Designing a minibinder against Cse2

The target is the CRISPR-associated protein Cse2 from Pasteurellaceae.

Target sequence: MQNADSTKVKTDGFIQYIIQNCAKDKGFAALVKRADNPNTEYYSWEILARFIDLTDDYKRLPYAYIAAAIADGKIQQNGTQSIGRILAKCYDGTNGAGNQEEQAKLRLRRLLACQNSVEASNVLRGLLSLIRAKNLADQLDYAELLKNLIYFNDSVKARWATAFYRSEVGNE

Starting binder: HSPAEARRIIAEFERLKKQADEAAKVFFAARKRYDESEEGDDENAEEDEKADEKAYRDWVRALNRAYQGPVYEQYLEVQAELQ

The two are predicted to dock like this:
């Protein structure tokens, strides 16, 4: 039986493996970039199979979508910020544009409304795209995000919501 | 691991990997046939879809045998010892 400590070691190792190999190997990165599209995911299967059972959608989709985001963002190292904190930052630099703040808030709410990791992973693609568009992708803690998607529960959601609504000034 | 034990572990992993590589070839061929049958409205499209689905499952199963079993863990240990 797998426990939380075993999963943490596995997810941390996966994130480092993806970051290092995407940086070293353009072909590897090209395969991994295909992992967030159902029509092309199978190009990444040999890479994913090293870490997860491909028949377990509740693990496969989080691994696939996060790996694709790392490859797309050309991430050089795992960041330190939760996705809730990063989404809050997405609107701090919007010059007070209410439409962008409302967009970030709606996207977070969709994520918090998910009942399982498959639903959360599908919503996550749009969130990761927003984070990249705001030039915040390098700050994200991908390892923590992957672990939280694997053990997706109300405690995870509460932590993300708390981080989203926490004052930036108080965090410094 | 002894040299003889290491050679056995490497050989067994390579056998499983080869089976996964062969299953991948079958899948890509089946996907191409199915895509061509769908594009051409071929009466064989249903049969090609079934072959694609079987090849899909066979490839997934072969990958899991190669990478999700104890042989792959042993293979990684042997490779680390060679470093």
């Amino acid at each position: 039986m797998q426990n939380a400590d075993s999963t943490k070691v596995k997810t941390d190792g996966f994130i480092q493996y993806i970051i290092q190999n995407c940086a070293k190997d353009k072909g590897f990165a090209a395969l991994v970039k295909r992992a967030d599209n159902p029509n092309t995911e199978y190009y990444s299967w040999e890479i994913l199979a090293r870490f997860i059972d491909l028949t377990d959608d509740y693990k496969r989709l989080p691994y696939a979508y996060i790996a694709a985001a790392i490859a797309d963002g050309k991430i050089q190292q795992n960041g330190t910020q939760s996705i809730g904190r990063i989404l809050a930052k997405c609107y701090d630099g919007t010059n007070g544009a209410g439409n962008q703040e409302e967009q970030a808030k709606l996207r977070l709410r969709r994520l918090l409304a998910c009942q399982n990791s498959v639903e959360a992973s599908n919503v996550l693609r749009g969130l990761l795209s927003l984070i990249r568009a705001k030039n915040l992708a390098d700050q994200l803690d991908y390892a923590e995000l992957l672990k939280n998607l694997i053990y997706f529960n109300d405690s995870v959601k509460a932590r993300w919501a708390t981080a989203f609504y926490r004052s930036e000034v108080g965090n410094e | 691991h002894s040299p003889a034990e290491a050679r056995r572990i490497i050989a067994e992993f390579e056998r499983l990997k080869k089976q996964a590589d062969e299953a991948a070839k079958v899948f890509f061929a089946a996907r191409k046939r199915y895509d061509e049958s769908e594009e051409g409205d071929d009466e064989n499209a249903e049969e090609d879809e079934k072959a694609d689905e079987k090849a899909y499952r066979d490839w997934v199963r072969a990958l899991n045998r190669a990478y999700q079993g104890p042989v792959y863990e042993q293979y990684l240990e042997v490779q680390a010892e060679l470093q």

All structures and outcomes described here are model predictions, and none comes from an experiment.

What happens when Val60Ile, Leu63Ile and Tyr67His are made together in the binder's second helix? Val60 and Leu63 rest on the target's Trp45 and Leu54, with Leu63 also touching Glu46. Tyr67 hydrogen-bonds to Glu46 and lies against Ala49 and Arg50.

Result: A large predicted loss, so the starting design remains the baseline. Both isoleucines keep Trp45 and Leu54, but Ile63 leaves Glu46, and His67 touches Glu46 without the hydrogen bond. Binder Lys17 also loses its salt bridge to Glu46. Weakened contact around that glutamate may explain the loss.

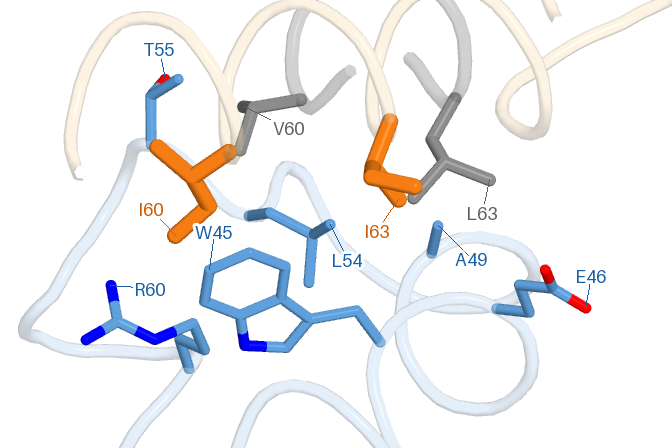
Leu63Ile and Val60Ile near target Trp45, Glu46 and Leu54, with old side chains gray, new ones orange and target residues blue. Only one of the repeated predictions is pictured each time, with dashes for its possible hydrogen bonds; the text counts only contacts that most of the models share.

How about Phe27Gln, Val60Glu and Gln68Trp? Phe27, in the first helix, leans on target Tyr42, and Val60 covers Trp45 and Leu54. Gln68, in the second helix, hydrogen-bonds to the backbone of Ala49 and touches Ile52 and Asp53.

Result: The trio is predicted to be strongly deleterious, and the model cannot place the binder reliably. Polar groups on hydrophobic surfaces are a plausible cause, as is the bulky tryptophan.

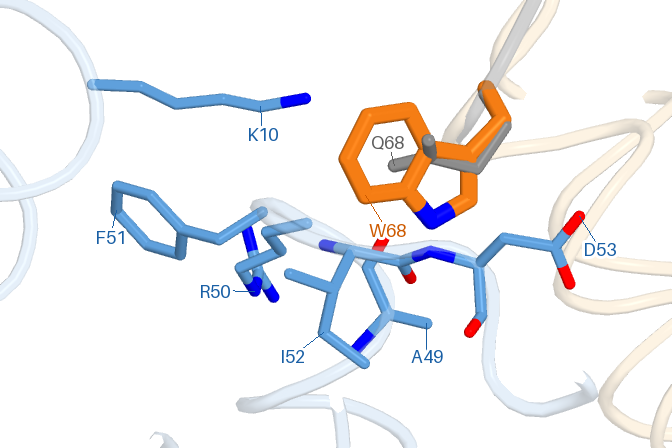
Gln68Trp, laid onto the earlier pose, near target Ala49, Ile52 and Asp53.

What does Phe27Leu do alone, replacing the ring that meets target Tyr42 with a branched chain?

Result: It is expected to reduce affinity greatly. Leu27 still touches Tyr42, and binder Arg31 now does too. Hydrophobicity seems insufficient here, and a broad, nonpolar ring probably fits the tyrosine better.

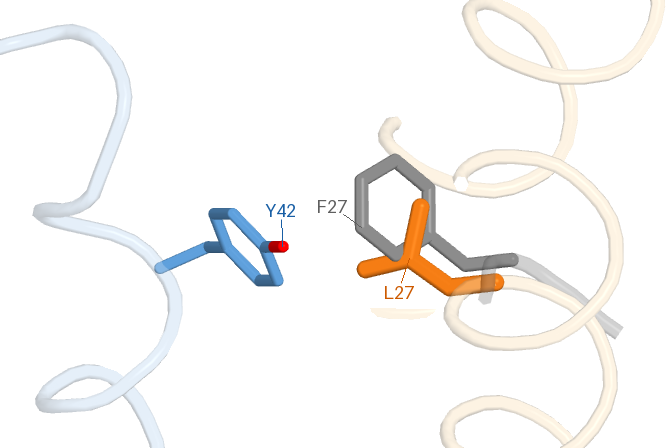
Phe27Leu beside target Tyr42.

What follows from Asp52Ser, at a second-helix position with no consistent target contact?

Result: This is a predicted loss. Ser52 makes no lasting contact either, so the contacts offer no explanation.

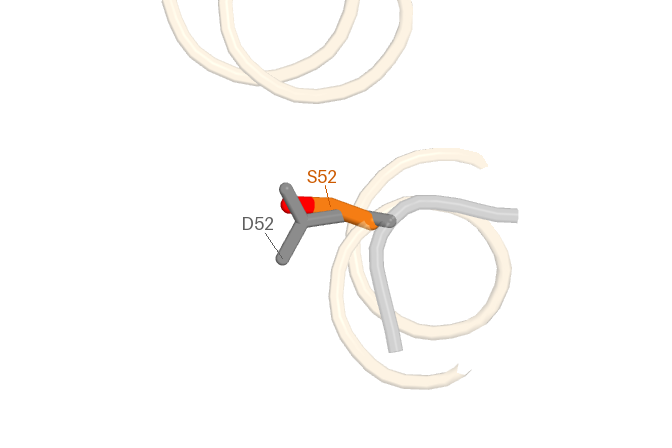
Asp52Ser, with no target residue near enough to draw.

How do Asn64Lys, Tyr67Phe and Tyr72Phe fare? Asn64, in the second helix, hydrogen-bonds to target Asp53 and the backbone of Leu54. Tyr67 bonds to Glu46, while Tyr72, in the third helix, grazes Arg50.

Result: Predicted affinity falls sharply, and the binding arrangement becomes uncertain. Phenylalanine lacks the hydroxyl to bond with Glu46, and lysine is unlikely to reproduce asparagine's bonds, though neither can be singled out.

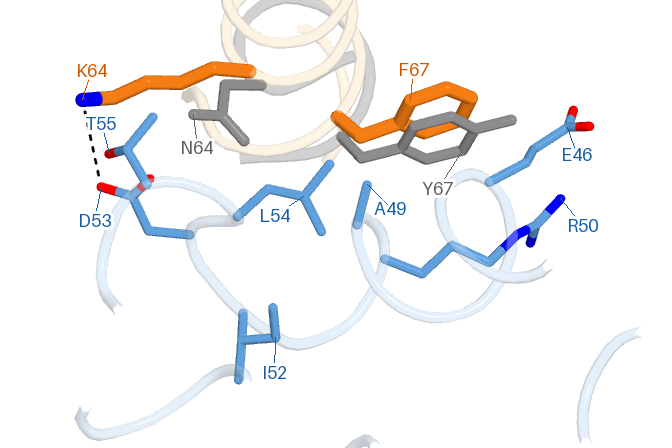
Tyr67Phe and Asn64Lys near target Glu46, Asp53 and Leu54.

What about Arg31Asn, Trp59Phe and Gln68Asn? Arg31, in the first helix, brushes target Tyr42. Trp59, in the second, sits against Tyr42 and Trp45, and Gln68 reaches the backbone of Ala49.

Result: The set is predicted to be highly deleterious, with no dependable model of the complex. Every side chain shrinks, and Asn68 may be too short to reach the backbone.

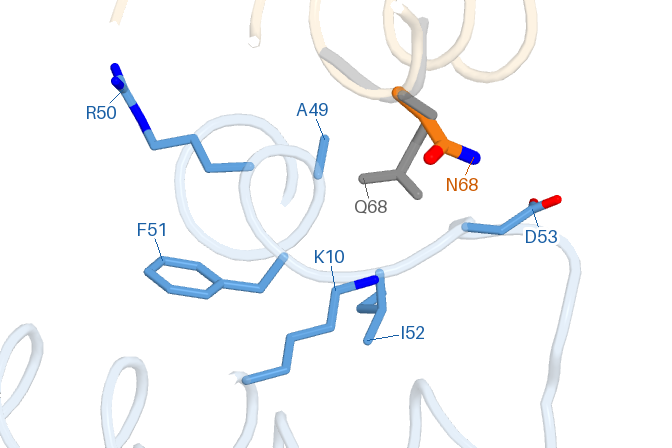
Gln68Asn, overlaid on the earlier pose, near target Ala49, Ile52 and Asp53.

And Arg31Ile by itself, where arginine only skims target Tyr42?

Result: The change is expected to reduce affinity, even though Ile31 settles against Tyr42. An added contact need not help, and isoleucine may suit this peripheral position less than a long, flexible, charged chain.

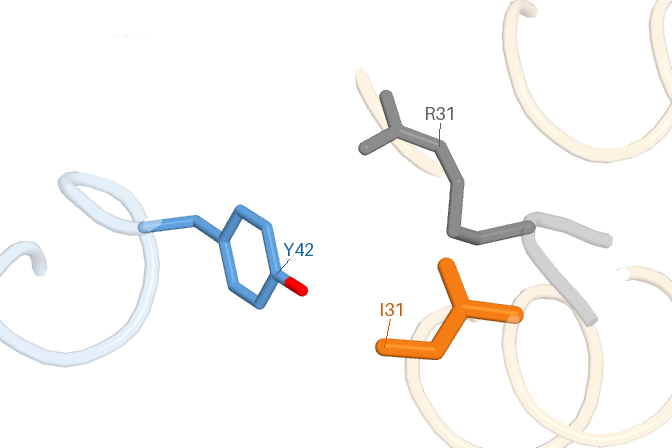
Arg31Ile beside target Tyr42.

What comes of Lys17Arg, Leu63Val and Gln68Asp? Lys17, in the first helix, pairs with target Glu46. Leu63 touches Trp45, Glu46 and Leu54, and Gln68 bonds to the backbone of Ala49.

Result: A large predicted loss follows, and the binder's position is unresolved. Valine may leave a gap, while aspartate cannot donate a hydrogen bond and brings negative charge near target Asp53.

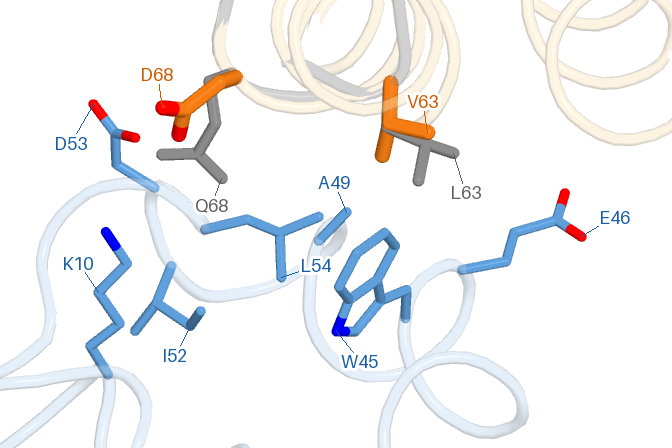
Gln68Asp and Leu63Val, placed on the earlier pose, near target Trp45, Ala49, Asp53 and Leu54.

What happens with Asp42Gly, Glu43Asp and Trp59Tyr? The first two lie in a binder loop without steady target contact, while Trp59 meets target Tyr42 and Trp45.

Result: Together they are predicted to be beneficial, and this design becomes the baseline. Tyr59 keeps only Trp45, which binder Phe27 now reaches too, while binder Phe28 leaves target Tyr43. The smaller ring may make room for Phe27, but the loop changes, though still away from the target, could also contribute.

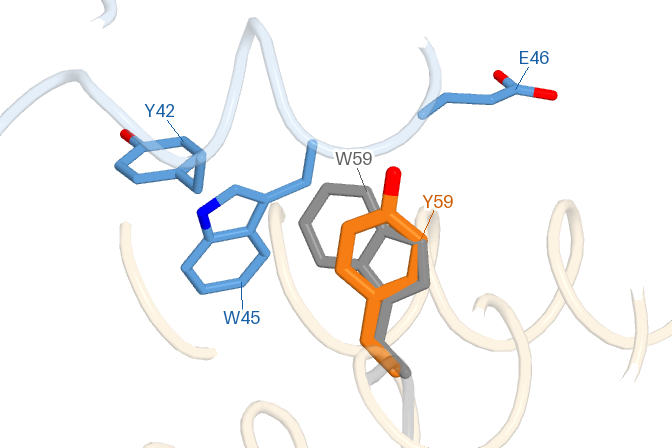
Trp59Tyr near target Tyr42, Trp45 and Glu46.

How does the baseline respond to Lys17Tyr, Phe27His and Leu63Phe? Lys17 pairs with target Glu46, Phe27 spans Tyr42 and Trp45, and Leu63 contacts Trp45, Glu46 and Leu54.

Result: They are expected to reduce affinity severely, and no convincing complex emerges. Losing the charge at 17, adding polarity at 27 or crowding at 63 could each be responsible.

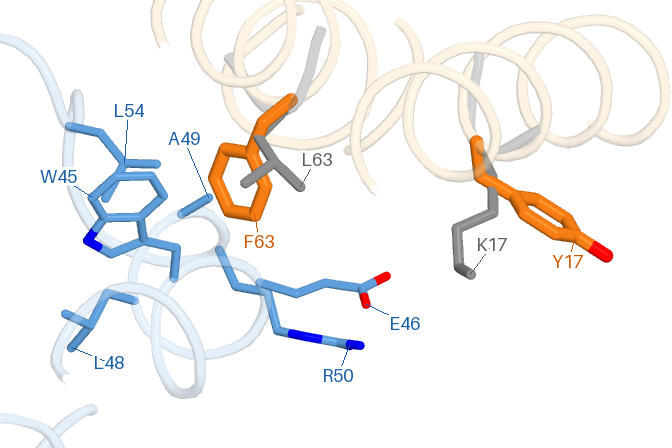
Leu63Phe and Lys17Tyr, superimposed on the earlier pose, near target Trp45, Glu46 and Leu54.

What does Tyr56Ala do, removing a second-helix ring that rests on target Trp45?

Result: This is a predicted gain, and it joins the baseline. Ala56 still touches Trp45, and binder Phe28 recovers its contact with target Tyr43. A methyl group seems sufficient, perhaps letting the surfaces settle together, and alanine also favors helices.

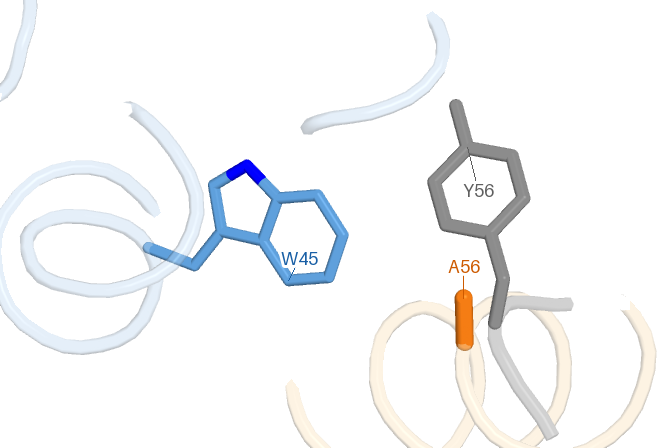
Tyr56Ala beside target Trp45.

What about Lys17Asp, Asp43Glu and Ala56Phe? Lys17 forms the salt bridge to target Glu46, Asp43 sits in the loop away from the target, and Ala56 touches Trp45.

Result: The predicted loss is large, with no trustworthy placement of the binder. Asp17 would probably repel Glu46, and Phe56 restores the bulk whose removal appeared helpful.

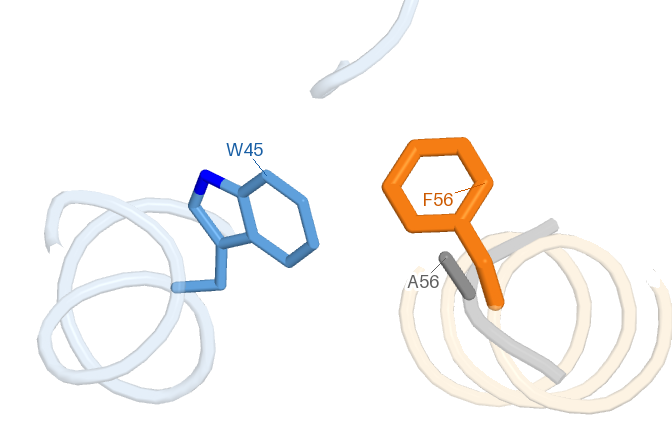
Ala56Phe beside target Trp45.

How does Asn64Arg fare, where asparagine hydrogen-bonds to target Asp53 and the backbone of Leu54?

Result: It is predicted to be deleterious. Arg64 forms a salt bridge with Asp53, and binder Leu63 picks up target Ala49. However, the bond to Leu54 disappears, as does one that binder Gln68 makes to the Asp53 backbone in the baseline. The charge pair apparently cannot replace those backbone bonds.

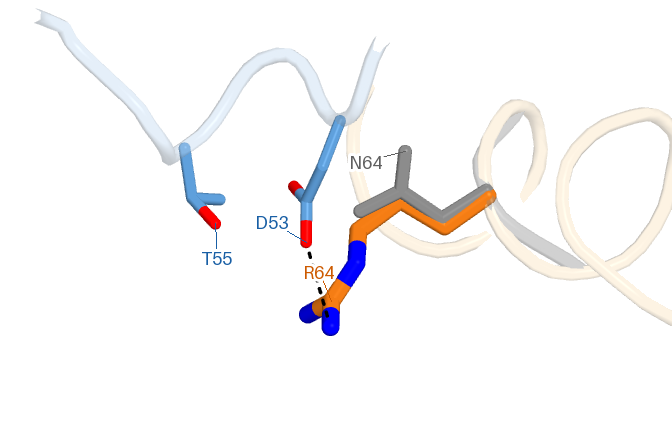
Asn64Arg near target Asp53 and Thr55, with the old binder laid onto the new pose.

What follows from Phe27Leu, Tyr67Gln and Gln68Asn? Phe27 covers target Tyr42 and Trp45, and Tyr67 bonds to Glu46. Gln68 by now hydrogen-bonds to the backbone of Ala49, Ile52 and Asp53.

Result: The combination is predicted to be strongly deleterious, leaving the binding mode in doubt. Phe27Leu alone was costly in the starting design, and the other changes probably sacrifice ring packing and reach.

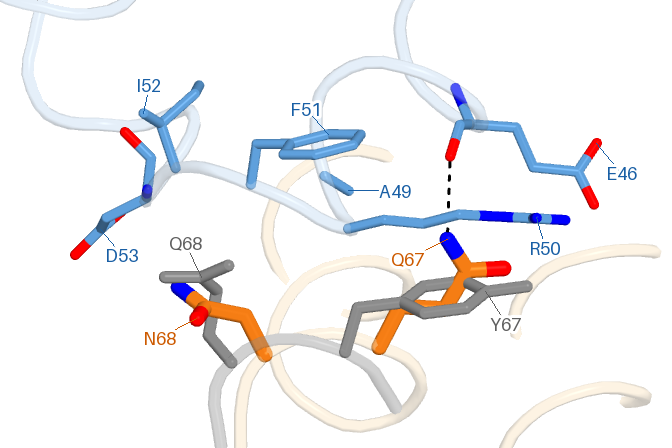
Tyr67Gln and Gln68Asn near target Glu46, Ala49, Arg50 and Asp53.

What does Lys17Arg do on its own, at the salt bridge to target Glu46?

Result: It is predicted to be neutral, and the baseline keeps lysine. Arg17 preserves the bridge, suggesting that either positive residue serves and that the earlier loss involving Lys17Arg owed more to Leu63Val or Gln68Asp.

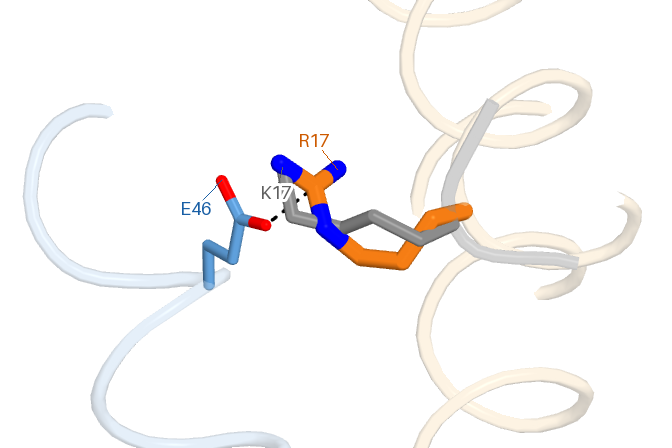
Lys17Arg beside target Glu46.

The best design carries Asp42Gly, Glu43Asp, Tyr56Ala and Trp59Tyr. It shows a large predicted gain over the start, and its interface is modelled with confidence.

Final binder: HSPAEARRIIAEFERLKKQADEAAKVFFAARKRYDESEEGDGDNAEEDEKADEKAARDYVRALNRAYQGPVYEQYLEVQAELQ

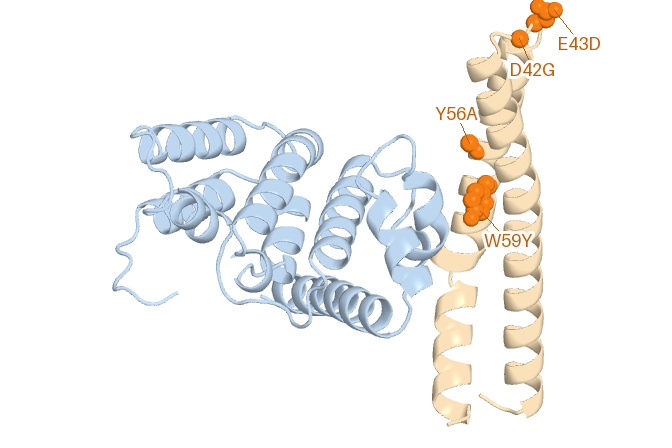
The final complex, with the target pale blue, the binder pale orange and side chains that differ from the start as orange spheres.

What, then, does Cse2 want from a binder? Over target Tyr42, Tyr43, Trp45 and Leu54, the predictions favor a fitted, largely nonpolar surface: phenylalanine at binder position 27 and a small residue at 56, alongside Phe28, Tyr59, Val60 and Leu63. Target Glu46 appears best served by lysine or arginine at 17 and tyrosine at 67. The target stretch from Ala49 to Leu54 offers backbone hydrogen bonds suited to the amides of Asn64 and Gln68. Support for positions 59, 60, 63, 67 and 68 is less direct, since they changed only in groups, and Phe28 was never varied.

The predictions argue against removing the ring at 27, putting isoleucine at 31, trading the hydrogen bonds at 64 for a salt bridge, or assuming that binder Asp52 is dispensable because it lacks contacts. More tentatively, they discourage bulk at 56, negative charge at 17 or 60, and shorter side chains at 68.